A binder at this site has to cover nonpolar side chains while accommodating the acidic and basic ones beside them, on a surface built largely from helices. The target is a helix-turn-helix domain-containing protein from Mycobacteriaceae, or possibly one domain of it, and the binder is a nanobody. All structures and binding outcomes described here come from computation, and none has been measured.

Target sequence: MTDTIAVTATDPDTEAVDEVLGREEAANYLKISLPTFMDLIKRGELRAAKVGRQWRIKRSWIEEYLENAAAASA

Starting nanobody: QLQLVESGGGLVQAGGSLRLSCTASGSTILMGWFRQGPGKEREFVASIFWNGGRTYYVDSVKGRFTISRDNAKNTLYLQMNSLKSEDTAVYYCAAVDFEDGRPVLHWGKGTRVTVSS

Structure prediction before any mutation:
């Protein structure tokens, strides 16, 4: 399953488990609509894996996306 | 336009403590602190996500600084303990929010922290 990624937490400040979200949960985490969230995935801006008919997004992928956007603006 | 208002900077003796605050004019998804010391580039200090948990710190402040937020008040805090002279800097509040489907980074004007020995 090349599109399925089992990822442990990589946050150096905590050793929390890296939560796997569905697309609705991920959109809610970003405080955006589901269509807007899916556009980010389709444009390749946010990493996501498709397992069968379901989307899986690691919390760390969302956080990296946001931190990279912030760093590019810093 | 999202606005960020910082407070809490000042002069403090080495070993002392200081608490910074930053109030955002609206909802944000990621907030954090950066700092710029004399003659240095601006550097990341700490960040926190809105849904309560995940925090990140630069190594030099781990165990001494604690970031937190109060989502009901749209307010970010940085508790700085065991301050050292190298913590002297202008501290900037930063926040990320989505506008038109894109992440937009906002900055405060900064608050000065001076740590004397």
């Amino acid at each position: 399953m090349t599109d399925t990624i089992a990822v442990t937490a990589t946050d150096p400040d905590t050793e929390a488990v890296d939560e796997v979200l569905g697309r609705e949960e991920a959109a809610n985490y970003l405080k955006i609509s589901l269509p807007t969230f899916m556009d980010l995935i389709k444009r390749g801006e946010l990493r996501a894996a498709k397992v069968g008919r379901q989307w899986r997004i690691k919390r760390s992928w969302i956080e990296e996306y946001l931190e990279n956007a912030a760093a590019a603006s810093a | 336009q999202l606005q960020l208002v910082e407070s809490g900077g000042g002069l403090v003796q080495a070993g002392g403590s200081l608490r910074l605050s930053c109030t955002a004019s609206g909802s944000t998804i990621l907030m954090g602190w950066f700092r710029q010391g004399p003659g240095k580039e601006r550097e990341f200090v700490a960040s926190i996500f809105w849904n309560g948990g995940r925090t990140y710190y630069v190594d030099s402040v781990k165990g001494r600084f604690t970031i937190s937020r109060d989502n009901a008040k749209n307010t970010l805090y940085l508790q700085m303990n065991s301050l050292k002279s190298e913590d002297t800097a202008v501290y900037y509040c930063a926040a990320v929010d989505f506008e038109d489907g894109r992440p937009v980074l906002h900055w405060g004007k900064g608050t000065r922290v001076t740590v004397s020995s």

Residues are numbered sequentially along each chain, without an antibody numbering scheme. At the start, binder I29, L30, F49 and F98 gather around target L66, binder W50 and N51 meet target Y29, and binder P103, L105 and W107 follow the target's C-terminal stretch. Each mutant is compared with the working design, the best so far, and only an improvement is carried forward.

## R54->Y and L105->F

Binder R54 forms a salt bridge with target E63 near target R59, while binder L105 rests against target A70, S73 and A74. With both made aromatic, the mutant is predicted to bind worse. It yields no reliable bound arrangement, so new contacts cannot be assigned, and neither change can be blamed alone.

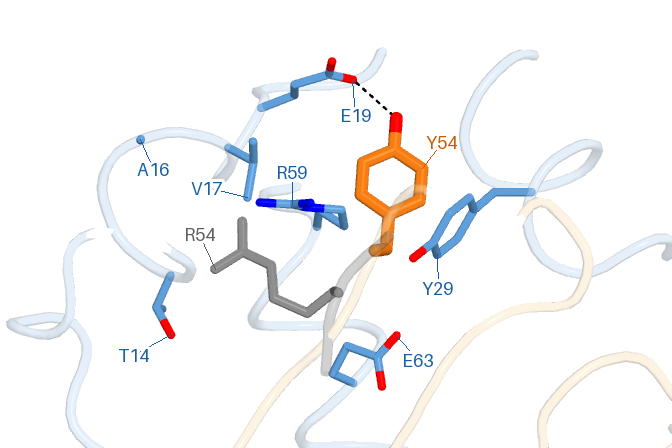
The R54->Y change, with the old side chain gray, the new one orange and target residues, including Y29, R59 and E63, blue. Here and below, any dashes link polar atoms that lie close in one sampled model; the text goes by what most predictions agree on, which may be fewer bonds.

## V96->I

Binder V96 only grazes target L66 and A70. Lengthening it to isoleucine leaves predicted binding about the same. I96 sits against both residues, but binder L30 loses contact with target L66, so gain and loss may cancel.

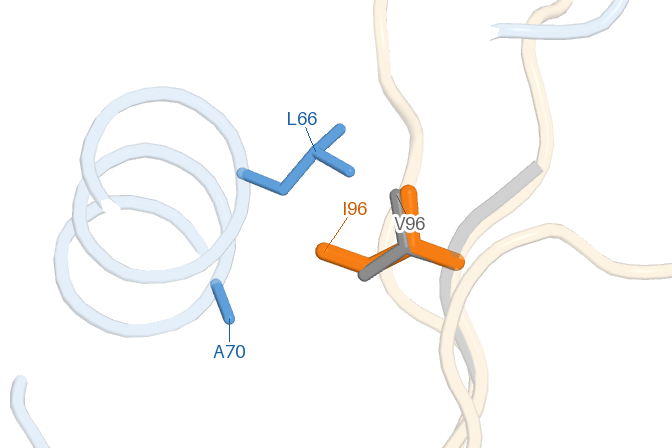
V96->I beside target L66 and A70.

## G52->Y and V96->L

Binder G52, which has no consistent target contact, becomes tyrosine, and V96, at the fringe of target L66 and A70, becomes leucine. This mutant outperforms the working design in silico, and both changes are kept.

Y52 lies against target Y29 and R59, and L96 against target L66. The nanobody also shifts: its T28 gains a backbone hydrogen bond to target K31 and its F34 reaches target A74. Meanwhile its I29 leaves target L66, and its W50 loses a hydrogen bond to the target Y29 backbone and contact with target K31. Added packing plausibly explains the gain, though the two contributions cannot be separated.

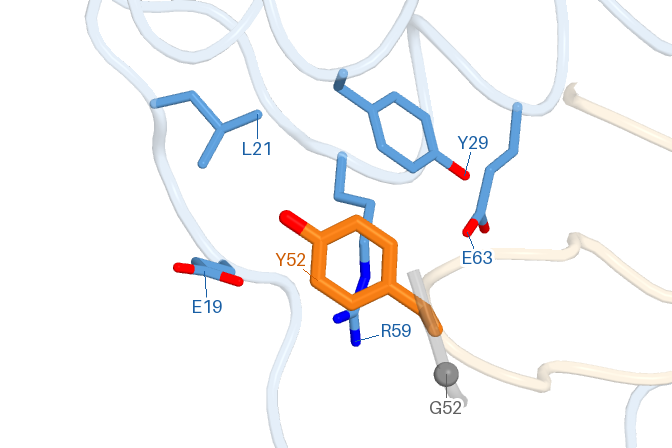
G52->Y among target E19, Y29, R59 and E63.

## R54->N

Binder R54 still pairs with target E63 while holding its positive charge close to target R59. Asparagine here is expected to help, and it enters the working design. N54 hydrogen-bonds to target E63, and binder Y52 gains a hydrogen bond to target E19. The neutral amide probably keeps a polar link to the acid while removing repulsion from the neighboring arginine.

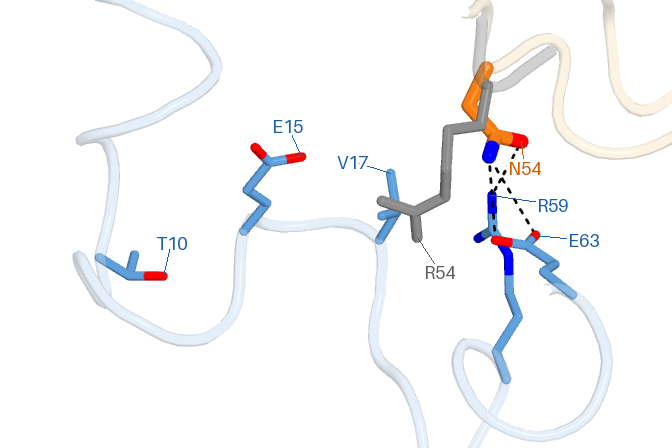
R54->N with target R59 and E63.

## S27->F and L96->V

Binder S27, now only brushing target K31, becomes phenylalanine, and binder L96, which contacts target L66, returns to valine. The pair underperforms in silico. F27 leans on target K31, but V96 hardly reaches target L66 and A70. New contacts from binder I29, W50 and F98 to target Y29, K31 and L66, respectively, do not make up the difference. Looser packing at position 96 is a possible cause, although the phenylalanine could also be responsible.

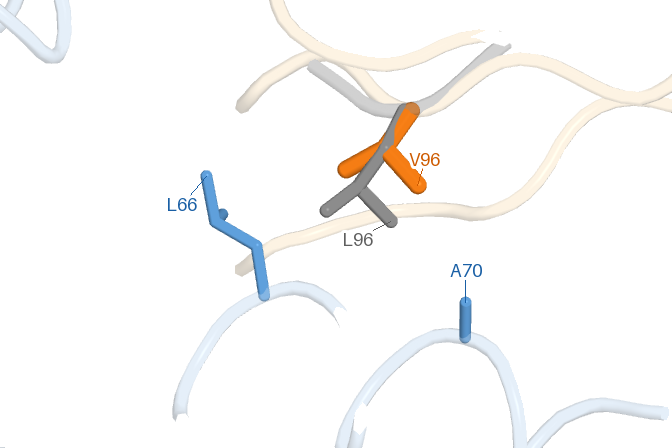
L96->V next to target L66 and A70.

## F49->K

Binder F49 spans target E63, L66 and E67. With lysine in its place, the nanobody is predicted to bind far worse. No trustworthy model of the complex emerges. The two glutamates might seem to invite a positive charge, but the ring's coverage of the leucine between them probably matters more.

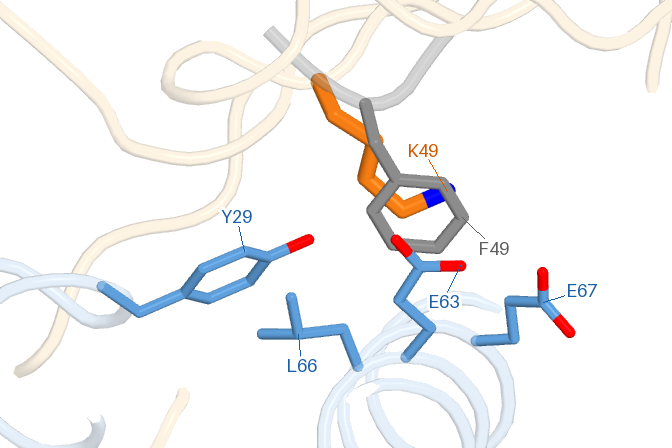
F49->K facing target Y29, E63, L66 and E67.

## L105->E

Binder L105 covers target A70, S73 and A74 at the end of the last helix. Glutamate is expected to hurt greatly. The mutant's placement is too uncertain to describe, but these small, uncharged side chains would likely offer a carboxylate little compensation for losing its surrounding water.

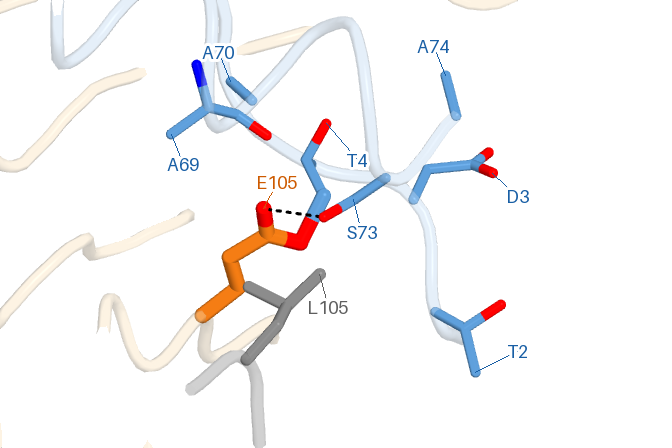
L105->E near target A69, A70, S73 and A74.

## F49->R

Arginine replaces the binder F49 ring that lies over target E63, L66 and E67. The mutant underperforms by a wide margin in silico, again without a dependable bound structure. Both basic residues fare poorly, which supports the inference that this position needs nonpolar surface.

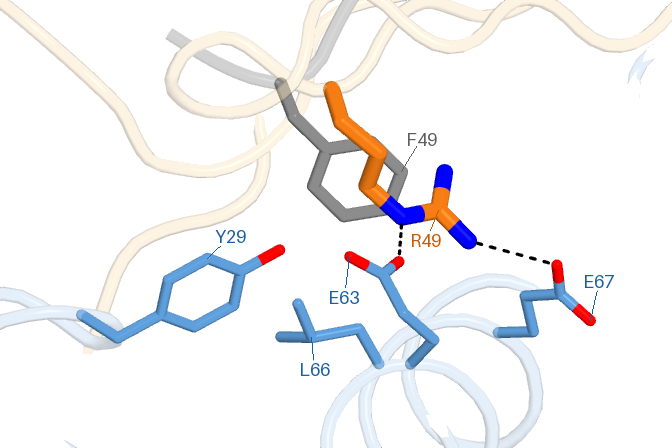
F49->R opposite target Y29, E63, L66 and E67.

## Y56->N

Binder Y56 makes only glancing contact with target E63 and E67. The asparagine mutant is predicted to bind better and becomes the working design. N56 hydrogen-bonds to target E67, and binder S27 regains a hydrogen bond to target K31. A short amide appears better placed than the bulky ring to engage this acidic face.

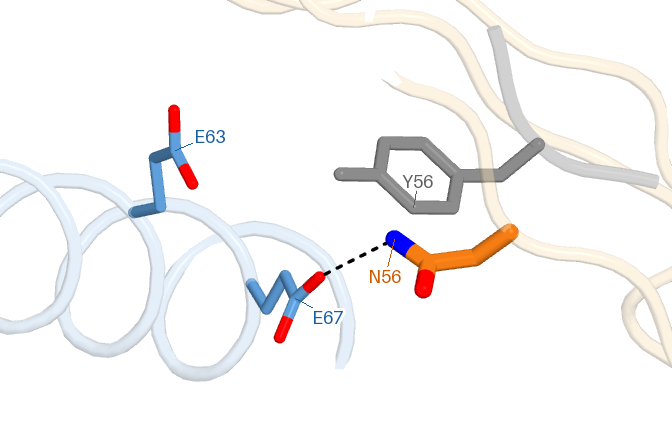
Y56->N alongside target E63 and E67.

## Y52->S

Binder Y52 hydrogen-bonds to target E19 and rests on target Y29 and R59. Shrinking it to serine is expected to hurt. S52 still contacts target R59 and finds a hydrogen bond to target E63, but no longer engages E19 or Y29. This single change suggests that tyrosine's ring and reach supply something a hydroxyl alone cannot.

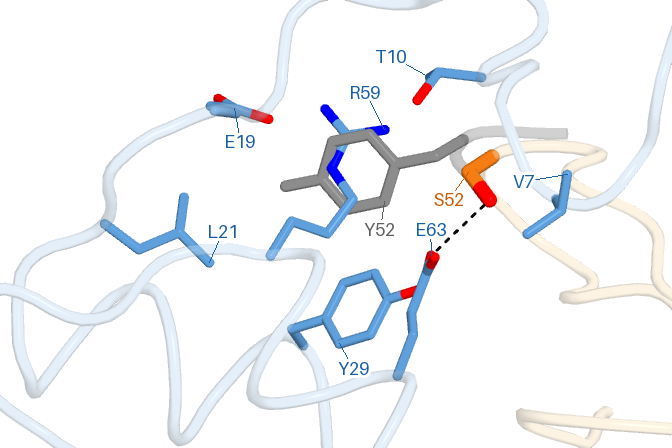
Y52->S amid target E19, Y29, R59 and E63.

## N51->D

Binder N51 sits against target Y29. Aspartate makes no appreciable difference in silico. D51 instead forms a salt bridge with target K31, while binder S27 loses its hydrogen bond to that lysine, so one polar interaction may simply replace another.

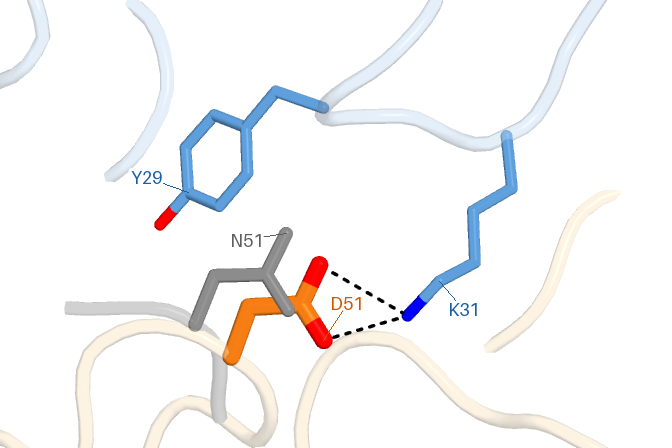
N51->D with target Y29 and K31.

## G101->A

Binder G101 skims target T36, L40 and R43. The alanine mutant is predicted to bind about equally well. A101 has only marginal contact with target T36 and R43, so the added methyl group probably buries little surface.

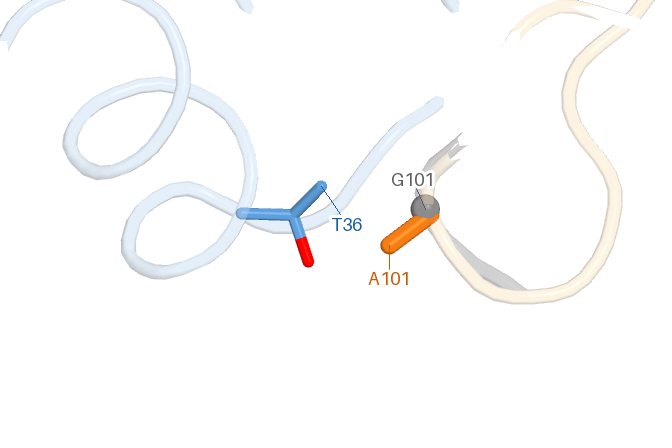
G101->A near target T36.

## D97->R

Binder D97 has no persistent contact with the target. With its charge reversed by arginine, the mutant outperforms the working design in silico, and the change is retained. R97 has no persistent target partner either, and binder S27 loses its hydrogen bond to target K31. The contacts do not explain this gain.

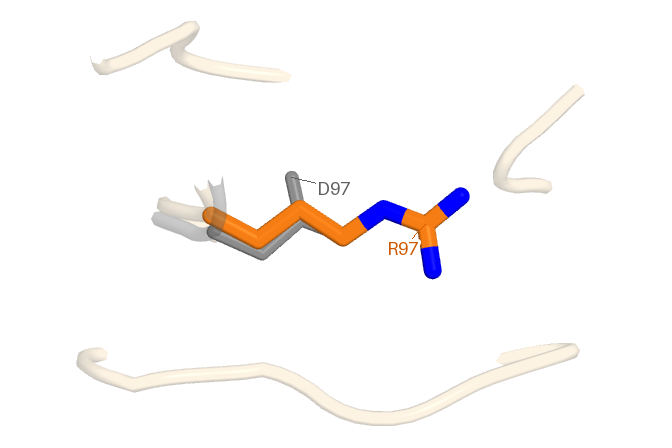
D97->R, with no target residue close enough to be drawn.

## T28->D

Binder T28 makes a backbone hydrogen bond to target K31. Placing aspartate here is expected to hurt. D28 scarcely meets the lysine, and binder G26 takes over the backbone bond. The loop may settle less favorably, with no salt bridge forming despite the opposite charges.

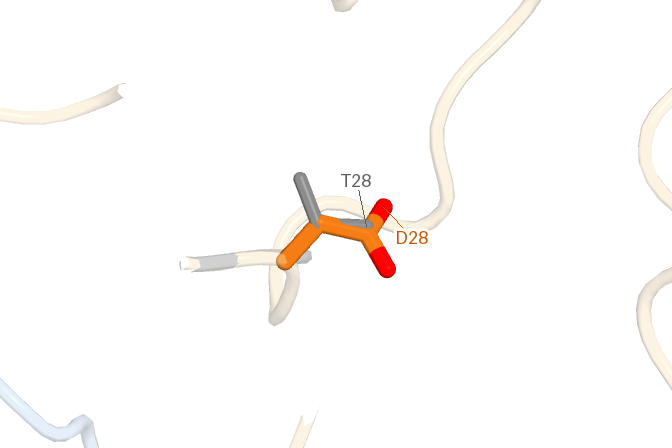
T28->D, with no target residue within drawing distance.

## N51->A

Alanine removes the amide of binder N51, which contacts target Y29. Predicted binding is essentially unchanged. A51 keeps that contact, and binder I29 picks up one with target K31. Together with the aspartate result, this suggests that the amide is dispensable.

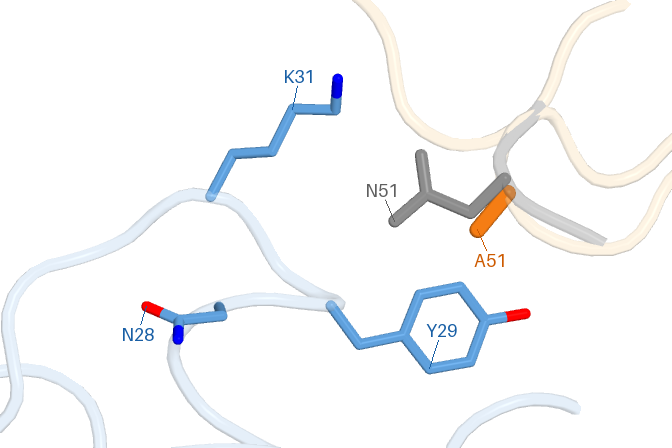
N51->A beside target N28, Y29 and K31.

## L105->K

Lysine replaces binder L105, which lies along target A70, S73 and A74. This mutant is predicted to bind worse. K105 stays against target A70 and hydrogen-bonds to the target backbone at A70 and A72, and binder L96 reaches target A69. However, binder F34 and W107 both lose target A74. As with glutamate, a charge seems ill suited here, and the new bonds apparently do not repay the lost packing.

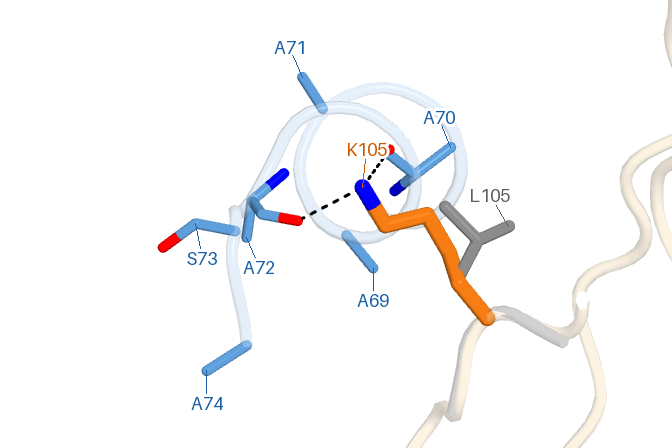
L105->K along target residues A69 to A74.

## F49->N and Y52->W

Binder F49, over target E63, L66 and E67, becomes asparagine, and binder Y52, engaging target E19, Y29 and R59, becomes tryptophan. In silico, the combination underperforms the working design.

N49 is left almost out of reach of target L66. W52 spreads across target Y29, R59, I62 and E63 but lacks the hydrogen bond to E19. Binder N54 gains a hydrogen bond to target R59, while binder N56 loses its bond to target E67. A cost from removing phenylalanine would fit the other mutants at position 49, but tryptophan's own effect is unresolved.

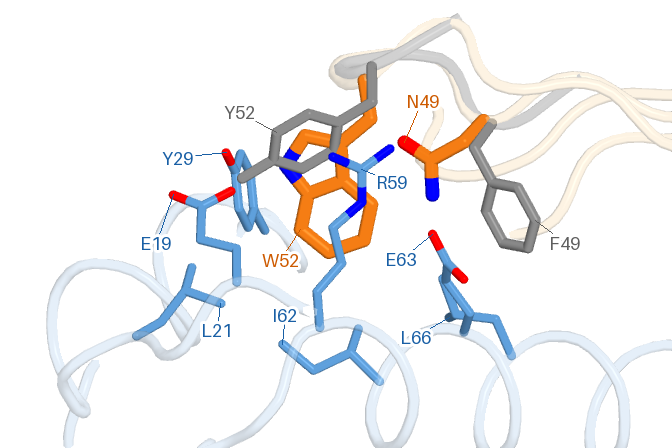
Y52->W and F49->N with target E19, Y29, R59, I62, E63 and L66.

## The final design and what the target wants

The best design overall is the D97->R mutant, which also carries G52->Y, R54->N, Y56->N and V96->L. It is predicted to bind far better than the start, and its interface is modelled with confidence.

Final nanobody: QLQLVESGGGLVQAGGSLRLSCTASGSTILMGWFRQGPGKEREFVASIFWNYGNTNYVDSVKGRFTISRDNAKNTLYLQMNSLKSEDTAVYYCAALRFEDGRPVLHWGKGTRVTVSS

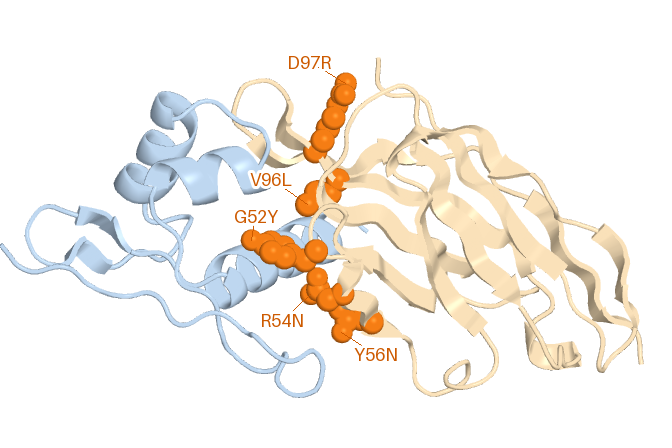
The whole final complex, with the target pale blue, the binder pale orange and side chains that differ from the start shown as orange spheres.

The predictions favor nonpolar coverage of the target's last helix, especially by binder F49 over target L66 and binder L105 at the helix end. Binder I29, L30 and L96 also surround target L66, although leucine at 96 is never tested alone. Binder F98 meets target L30, I32, L40 and Y65, and binder F34, P103 and W107 extend the packing, but these four positions are not varied.

Around this core, the predictions favor binder tyrosine at 52 to reach target E19, Y29 and R59, and short neutral amides at binder 54 and 56 to hydrogen-bond with target E63 and E67. Arginine is preferred to aspartate at binder 97 for unexplained reasons, while binder 51 and 101 tolerate the small substitutions tried. In the binder, the predictions argue against a positive charge at 49 or 54, either charge at 105, serine at 52 and aspartate at 28, even where an opposite charge on the target lies nearby.